Engineer: The binder covers a surface of loops, short strands and an arginine-bearing helix on a DUF2849 domain-containing protein.

The target sequence is: MVEKVLTANRLADGISVWLDASGNWVESLQDAFVARHAEAVAALEATGKRSFDENKVVDVNVIDVEEVDGTLRPLRMRERIRAEGPSIPYAPGYSGLAGPKNVAA

The starting minibinder is: ERQIIKILKEQGVNDEELLSIFEEAADLVDAEEKDVSKMYEIVKKLKDYLKRKNLSDKEIATYMRYMIILILKFFDDDDEEELLSLYYYFYYGN

Computed backbone of the complex, before any changes:
């Protein structure tokens, strides 16, 4: 069984976000609601479409995740990049970005 | 795709250089053929723009995140090595 979460980028500031169980867009994948059956996935898709139509988010996707040592990990590298960034700490000259989701470098 | 350009204008961005950079990137994302070399050129333009302008850390972070959205949309699922290379260049390249 493949576990799924809804992700997007918040339009106002570009931050990667995930949908939680309360219907809020949160900045940590670890707080995301995990859908495990078709009805739950359909609910994620409907919420994503509504948020996109309301100009709250862009690049809305339902993605596959797995649990590794108690931590959610996206199956696709592109989604791991969005969640964690590359394995390299940060770029020179841009190291002042704070917060777990704002470590662009 | 064009929502990023729209929101930049709504945020009061009137700088034609910045808007052109994002317009060129969006055009490459929409193109039928993928031109990786041109995407690198556009990314370099943004990196140079961010270095020259007196922007707040918040502005820099936001524009970088918008470009990342376009970079991720530019590459297909089969292009992960190329995606990582451009992503790495964007954050760590000179």
């Amino acid at each position: 069984m493949v576990e799924k979460v809804l992700t997007a980028n918040r339009l106002a500031d570009g931050i990667s976000v995930w949908l939680d169980a309360s219907g809020n867009w949160v900045e940590s994948l670890q707080d995301a609601f995990v859908a495990r059956h078709a009805e739950a996935v359909a609910a994620l898709e409907a919420t994503g479409k509504r948020s996109f139509d309301e100009n709250k988010v862009v690049d809305v996707n339902v993605i596959d995740v797995e649990e590794v040592d108690g931590t959610l990990r996206p199956l696709r590298m592109r989604e791991r990049i969005r969640a964690e960034g590359p394995s390299i700490p940060y770029a020179p000259g841009y190291s002042g970005l704070a917060g777990p989701k704002n470590v662009a470098a | 795709e064009r929502q990023i350009i729209k929101i930049l204008k709504e945020q009061g961005v009137n700088d034609e250089e910045l808007l052109s950079i994002f317009e060129e990137a969006a055009d490459l994302v929409d193109a039928e053929e993928k031109d990786v070399s041109k995407m690198y050129e556009i990314v370099k333009k943004l990196k140079d723009y961010l270095k020259r302008k007196n922007l707040s850390d918040k502005e820099i972070a936001t524009y970088m995140r918008y470009m990342i959205i376009l970079i991720l949309k530019f590459f297909d699922d089969d292009d992960e090595e190329e995606l990582l290379s451009l992503y790495y260049y964007f954050y760590y390249g000179n």

Analyst: The structures are computed, not measured, as is every verdict on whether a replacement helps, hurts or makes no difference.

Engineer: Each round is compared with the working design, the best so far. What does Leu72Phe do in the binder's fourth helix?

Analyst: Predicted affinity rises, and Phe72 is kept. Leucine touches target Arg82 and makes a backbone hydrogen bond to Arg78. Phenylalanine preserves both and also lies against target Arg78 and Ile81. Its broad ring probably covers the isoleucine and the arginines' hydrocarbon stems better, though the pose shifts and binder Leu83 leaves Ile81.

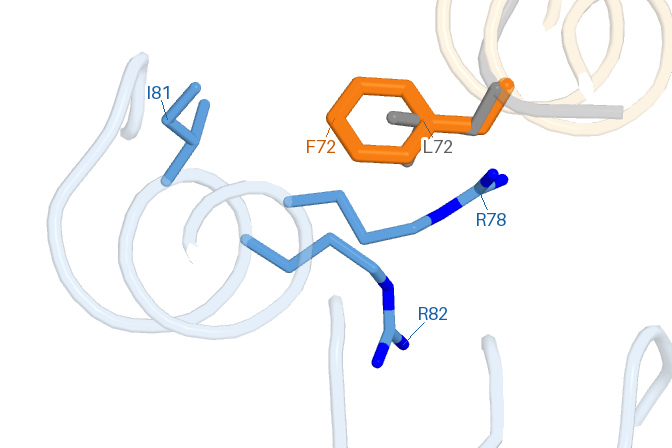
Leu72Phe, with the old side chain gray, the new one orange, and target Arg78, Ile81 and Arg82 blue. Each close-up shows one of several predicted models, with close polar atoms joined by dashes; only those that persist from model to model count as bonds in the text.

Engineer: What about Ile68Glu, in the same helix?

Analyst: Computed binding holds steady, so Ile68 stays. Glutamate gives up isoleucine's contact with target Pro86 without finding a stable partner, and binder Tyr91 loses that proline too. Those contacts appear dispensable here.

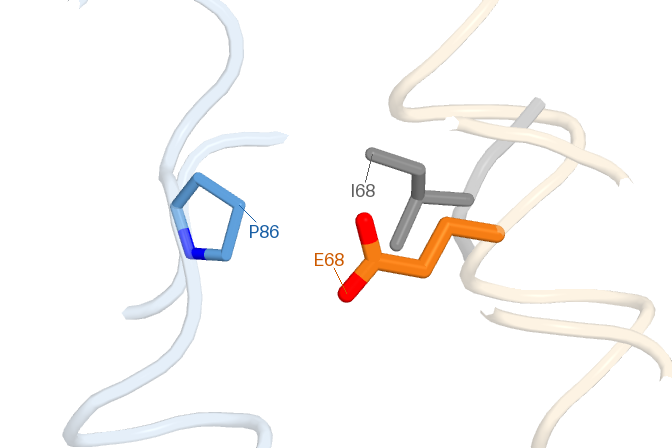
Ile68Glu beside target Pro86.

Engineer: And Glu80Gln, in the fifth helix?

Analyst: That is expected to hurt, and it is dropped. Glutamate forms a salt bridge with target Arg76, whereas neutral glutamine rests against target Met77. The lost charge pairing may contribute, but the pose also moves, so the cause is uncertain.

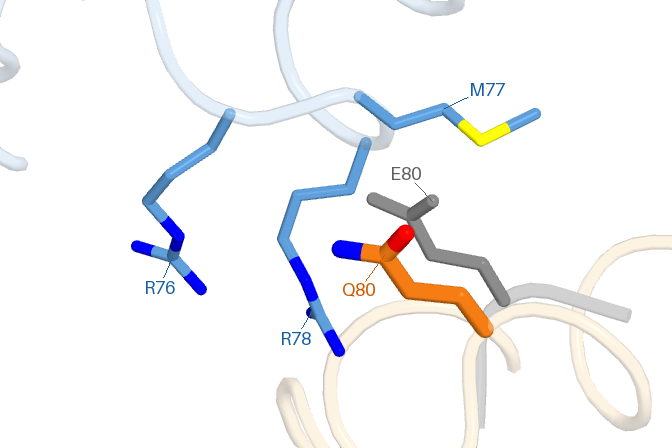
Glu80Gln with target Arg76, Met77 and Arg78.

Engineer: How does Ile7Tyr fare in the first helix?

Analyst: Predicted affinity rises sharply, and Tyr7 joins the working design. Isoleucine touches only target Leu11, while tyrosine spans Leu11 and Ala12. Fuller coverage of this nonpolar stretch of loop plausibly outweighs losing the hydrogen bond from binder Gln11 to the Ala12 backbone.

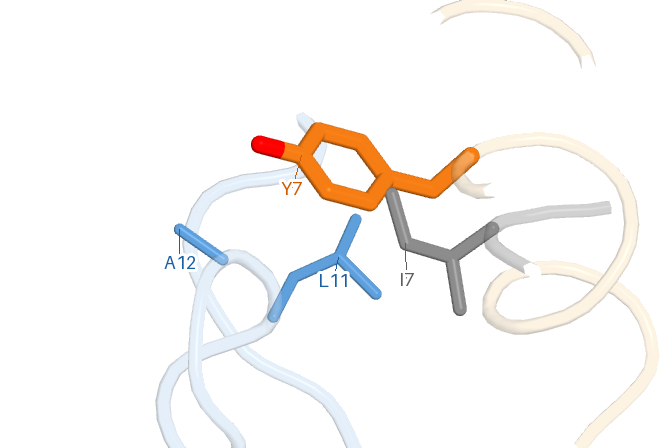
Ile7Tyr beside target Leu11 and Ala12.

Engineer: What comes of Tyr88Met, in the fifth helix?

Analyst: The model sees little change in binding, so it is set aside. Tyrosine grazes target Ile88, and flexible methionine settles against target Pro86 and Tyr94, with no evident benefit.

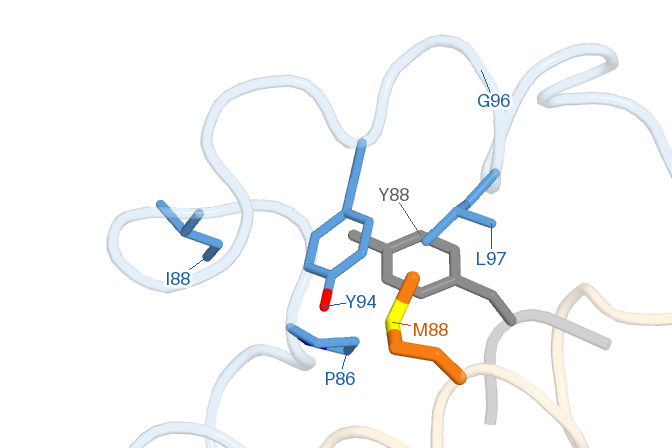
Tyr88Met with target Pro86, Ile88 and Tyr94.

Engineer: Suppose it comes with a replacement at the binder's N-terminus, as Glu1Met/Tyr88Met?

Analyst: Computed binding goes up, and both are carried forward. Glu1 has no stable partner, while Met1 brushes target Val58 and Asp59. Met88 makes no lasting contact here. As the pose shifts, binder Tyr92 gains target Leu97 and binder Leu84 loses target Ile81. Since Tyr88Met alone is neutral, Met1 seems to matter, by itself or in combination, perhaps by removing a negative charge near Asp59.

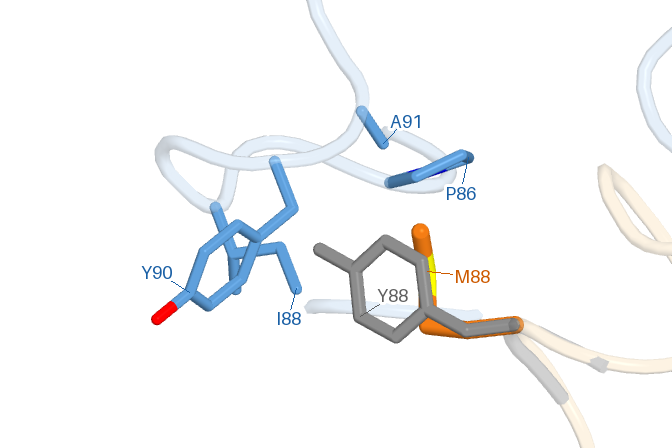
Tyr88Met, with the old binder overlaid on the new pose, near target Pro86, Ile88, Tyr90 and Ala91.

Engineer: What does Phe72Ile/Glu80Val do?

Analyst: By the model, this variant is less likely to bind, and neither replacement stays. Ile72 keeps the backbone bond to target Arg78 but no longer nestles against it. Val80 still touches target Met77, but loses glutamate's hydrogen bond to that residue's backbone and its salt bridge to target Arg76. Either replacement could be responsible.

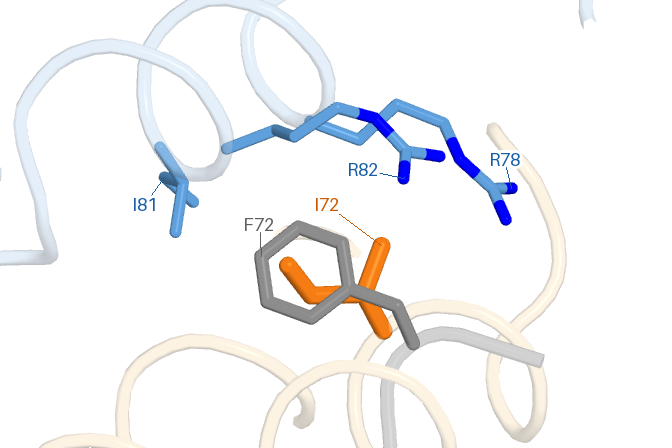
Phe72Ile with target Arg78, Ile81 and Arg82.

Engineer: And Glu80Leu/Ser85Glu, both in the fifth helix?

Analyst: Predicted affinity is about level, so the working design stands. Leu80 trades glutamate's polar bonds for packing against target Met77 and Arg78, while neither residue at binder position 85 engages the target. The Arg76 salt bridge therefore looks replaceable, possibly by nonpolar contact.

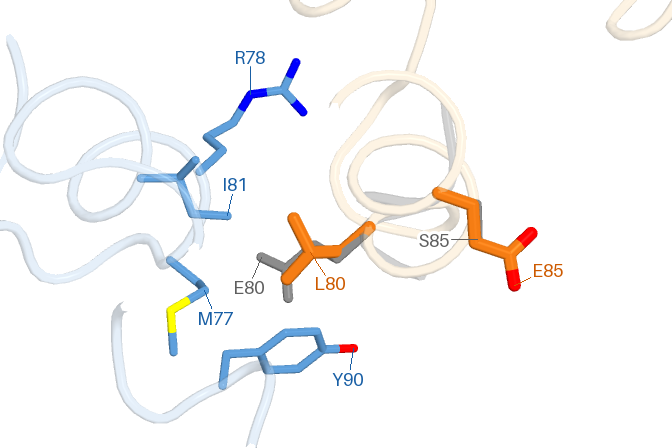
Glu80Leu/Ser85Glu, with the old binder overlaid on the new pose, near target Met77, Arg78, Ile81 and Tyr90.

Engineer: In the fourth helix, what about Ala61Tyr/Thr62Asn?

Analyst: Computed binding hardly moves, and the pair is left out. Unlike alanine, Tyr61 reaches target Pro100 and Val103. Asn62 keeps threonine's contact with target Asp13 and adds a hydrogen bond to its backbone. Binder Arg65 also gains Pro100, while binder Tyr92 loses target Leu97. The contacts don't explain why the additions bring nothing.

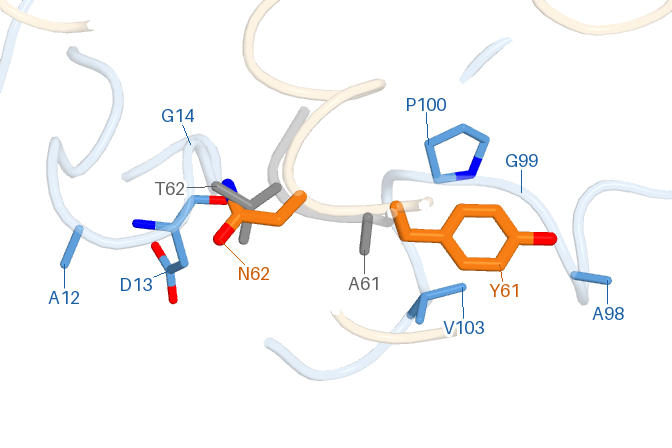
Ala61Tyr/Thr62Asn with target Asp13, Pro100 and Val103.

Engineer: What happens with Phe72Ile alone?

Analyst: Predicted affinity falls, so Phe72 remains. Isoleucine still touches target Arg78, Ile81 and Arg82, but the backbone bond to Arg78 disappears, and binder Tyr91 leaves target Pro86. That bond survives in Phe72Ile/Glu80Val, so the shared problem may be that a smaller, branched side chain fits less well than the ring.

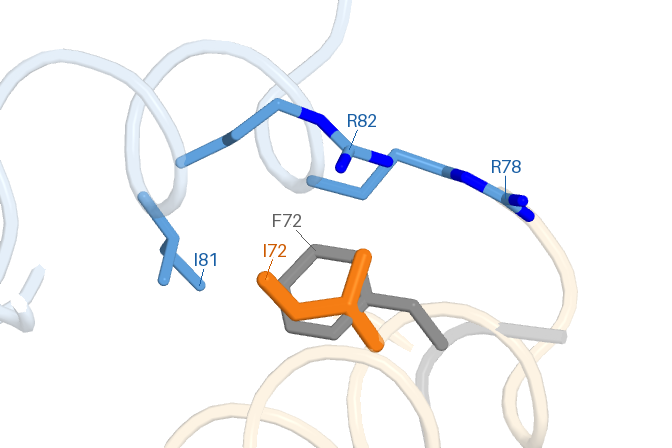
Phe72Ile beside target Arg78, Ile81 and Arg82.

Engineer: And Met64Arg, also in the fourth helix?

Analyst: It is expected to make no real difference and isn't adopted. Neither side chain holds a contact with the target, so the added charge apparently has nothing to act on.

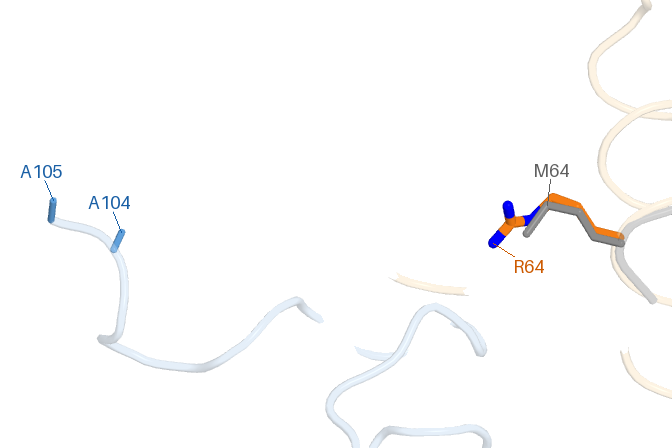
Met64Arg near target Ala104 and Ala105.

Engineer: How does Arg65Val/Phe72Ile come out?

Analyst: Computed binding goes down steeply, and both are discarded. Binder Arg65 hydrogen-bonds to the backbone of target Asp13 and lies along Gly14 and Ile15. Valine touches target Gly14 and Pro86, but its side chain cannot make that bond. Ile72 loses the packing against target Arg78 and Ile81, and binder Tyr66 loses its bond to target Ala12. The drop exceeds that of Phe72Ile alone, suggesting that arginine's reach and hydrogen bonding matter.

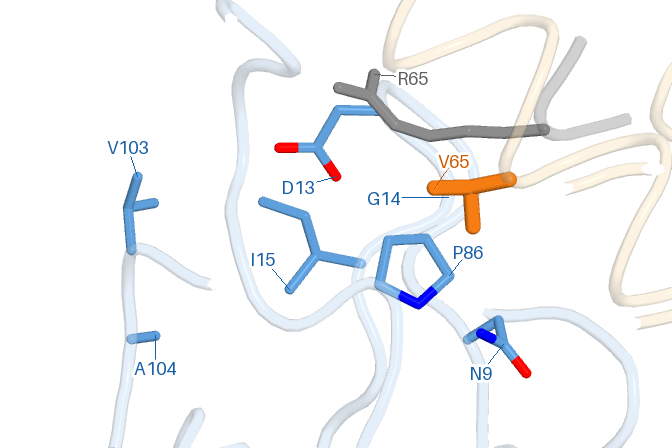
Arg65Val with target Asp13, Gly14, Ile15 and Pro86.

Engineer: What does Ala61Gly do?

Analyst: Predicted affinity stays about the same, and Ala61 is retained. Neither residue has a steady target partner. Binder Arg65 picks up a hydrogen bond to the backbone of target Val103, to no apparent advantage.

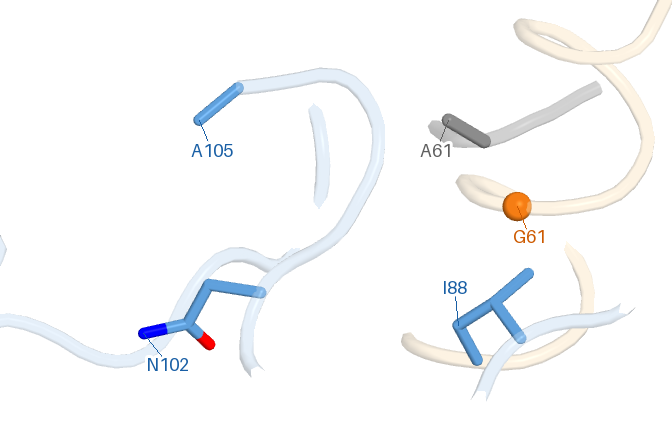
Ala61Gly near target Ile88, Asn102 and Ala105.

Engineer: And Tyr66Arg/Phe72Arg, in the fourth helix?

Analyst: The model makes this variant far less likely to bind, so it is rejected. Tyr66 hydrogen-bonds to the backbones of target Leu11 and Ala12 and covers Gly14, whereas Arg66 keeps only the Ala12 bond. Arg72 gains a hydrogen bond to target Asn9 and a salt bridge to Asp59, but forfeits the ring's packing and brings positive charge close to target Arg82. Lost packing and repulsion probably outweigh the new bonds, though the two replacements' shares can't be separated.

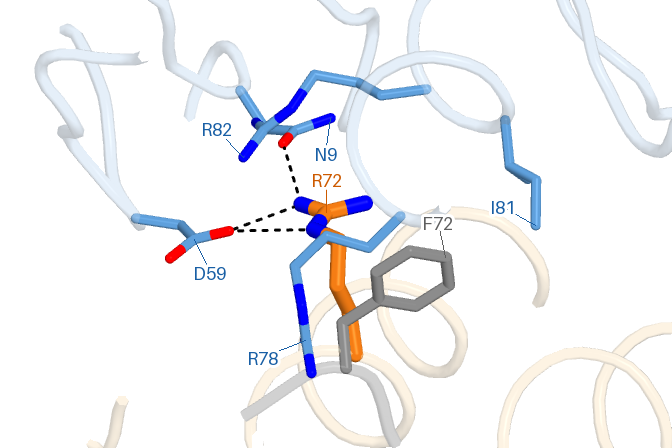
Phe72Arg with target Asn9, Asp59, Arg78, Ile81 and Arg82.

Engineer: What about Asp77Glu, in the loop between the fourth and fifth helices?

Analyst: Computed binding is essentially unchanged, so Asp77 stays. Aspartate forms salt bridges with target Arg76 and Arg78. The longer glutamate keeps the interactions with Arg76 and lets go of Arg78, seemingly at little cost.

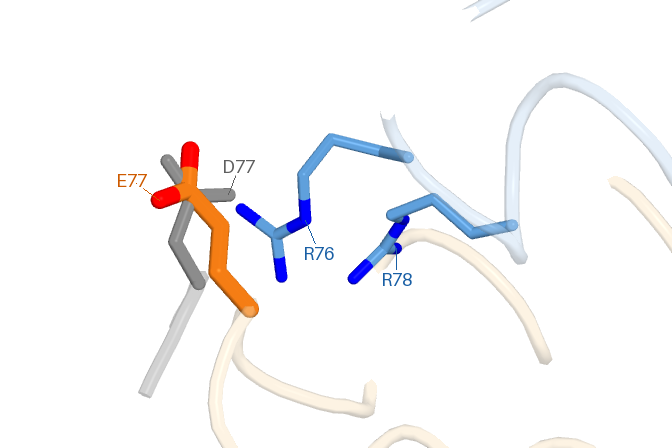
Asp77Glu with target Arg76 and Arg78.

Engineer: How about Phe72Thr?

Analyst: It is expected to hurt and isn't kept. Threonine preserves the backbone bond to target Arg78 but none of the ring's packing against Arg78, Ile81 and Arg82. It is probably too small and polar to cover that patch.

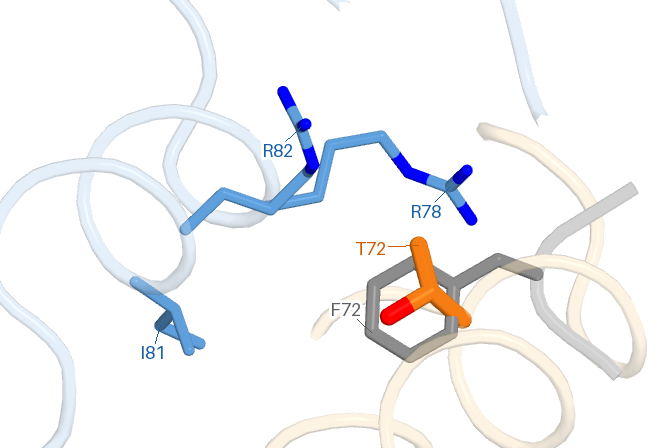
Phe72Thr beside target Arg78, Ile81 and Arg82.

Engineer: And Asp77Gly?

Analyst: Predicted affinity holds, and the working design is unchanged. Glycine loses aspartate's salt bridges but retains the backbone hydrogen bond to target Arg76, while binder Glu80 gains contact with target Arg78. The side chain at this loop position seems to matter little.

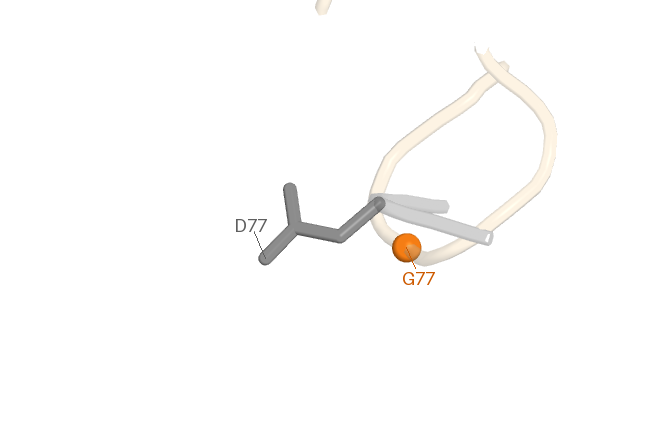
Asp77Gly, with the old binder overlaid on the new pose and no target residue close enough to draw.

Engineer: What does Ile68Glu/Phe90Leu do, across the fourth and fifth helices?

Analyst: Computed binding goes up, and both are adopted. Ile68 has no steady partner in the working design, whereas Glu68 forms a salt bridge with target Lys101. In the shifted pose, binder Lys58 and Arg65 hydrogen-bond to the backbones of target Ala105 and Lys101, respectively. Binder position 90 makes no lasting contact before or after. A better hold on the target's C-terminal segment may explain the gain, but Ile68Glu alone is neutral in an earlier round, so neither replacement can take sole credit.

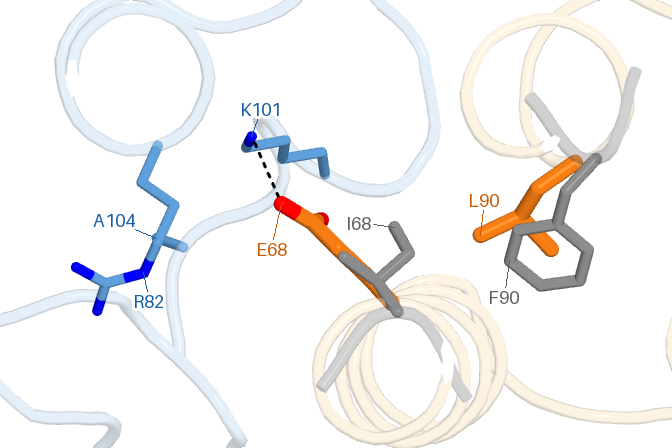
Ile68Glu/Phe90Leu with target Arg82, Lys101 and Ala104.

Engineer: And Leu84Tyr, in the fifth helix?

Analyst: By the model, it is about as likely to bind, so Leu84 stays. Tyrosine exchanges leucine's contact with target Tyr90 for one with Ile81. The new backbone bonds to target Ala105 and Lys101 vanish, which suggests they aren't essential.

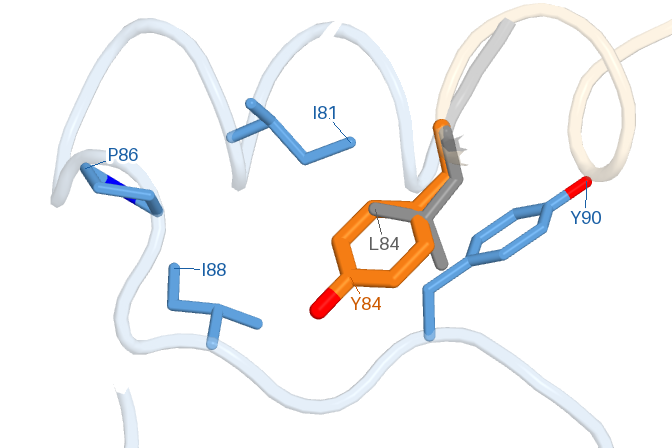
Leu84Tyr, with the old binder overlaid on the new pose, near target Ile81, Pro86, Ile88 and Tyr90.

Engineer: Which design comes out best overall?

Analyst: The one carrying Glu1Met/Ile7Tyr/Ile68Glu/Leu72Phe/Tyr88Met/Phe90Leu. Its predicted binding is far better than the starting design's, and its interface is modelled with confidence.

Its sequence is: MRQIIKYLKEQGVNDEELLSIFEEAADLVDAEEKDVSKMYEIVKKLKDYLKRKNLSDKEIATYMRYMEILIFKFFDDDDEEELLSLYMYLYYGN

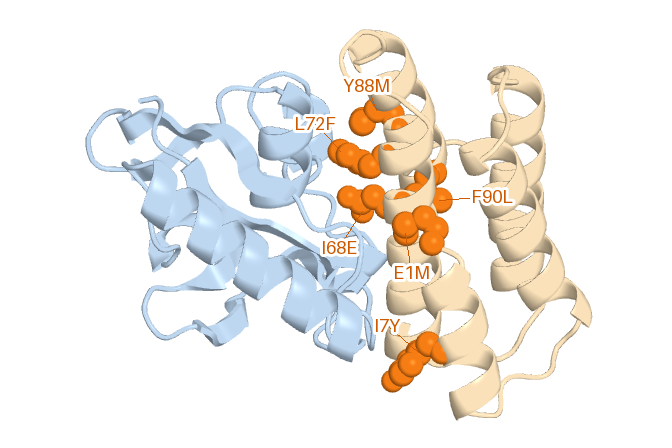
The final complex, with the target pale blue, the binder pale orange, and side chains that differ from the start as orange spheres.

Engineer: So what does this target want from a binder?

Analyst: Most clearly, the predictions favor aromatic rings at two binder positions: tyrosine at 7 over target Leu11 and Ala12, and phenylalanine at 72 across target Arg78, Ile81 and Arg82. They also favor keeping binder Arg65 and Tyr66, long side chains that hydrogen-bond to the target backbone from Leu11 to Asp13, although that evidence comes from paired replacements. More tentatively, they favor methionine at binder position 1 and an acid at 68 facing target Lys101, each alongside its companion replacement.

Binder positions 61, 64, 77, 84 and 88 tolerate the alternatives tried, and extra contacts there need not raise predicted affinity. What the predictions disfavor is a smaller or positively charged residue at binder position 72, glutamine at 80, and combinations that loosen the hold of Arg65 and Tyr66 on the target's loop.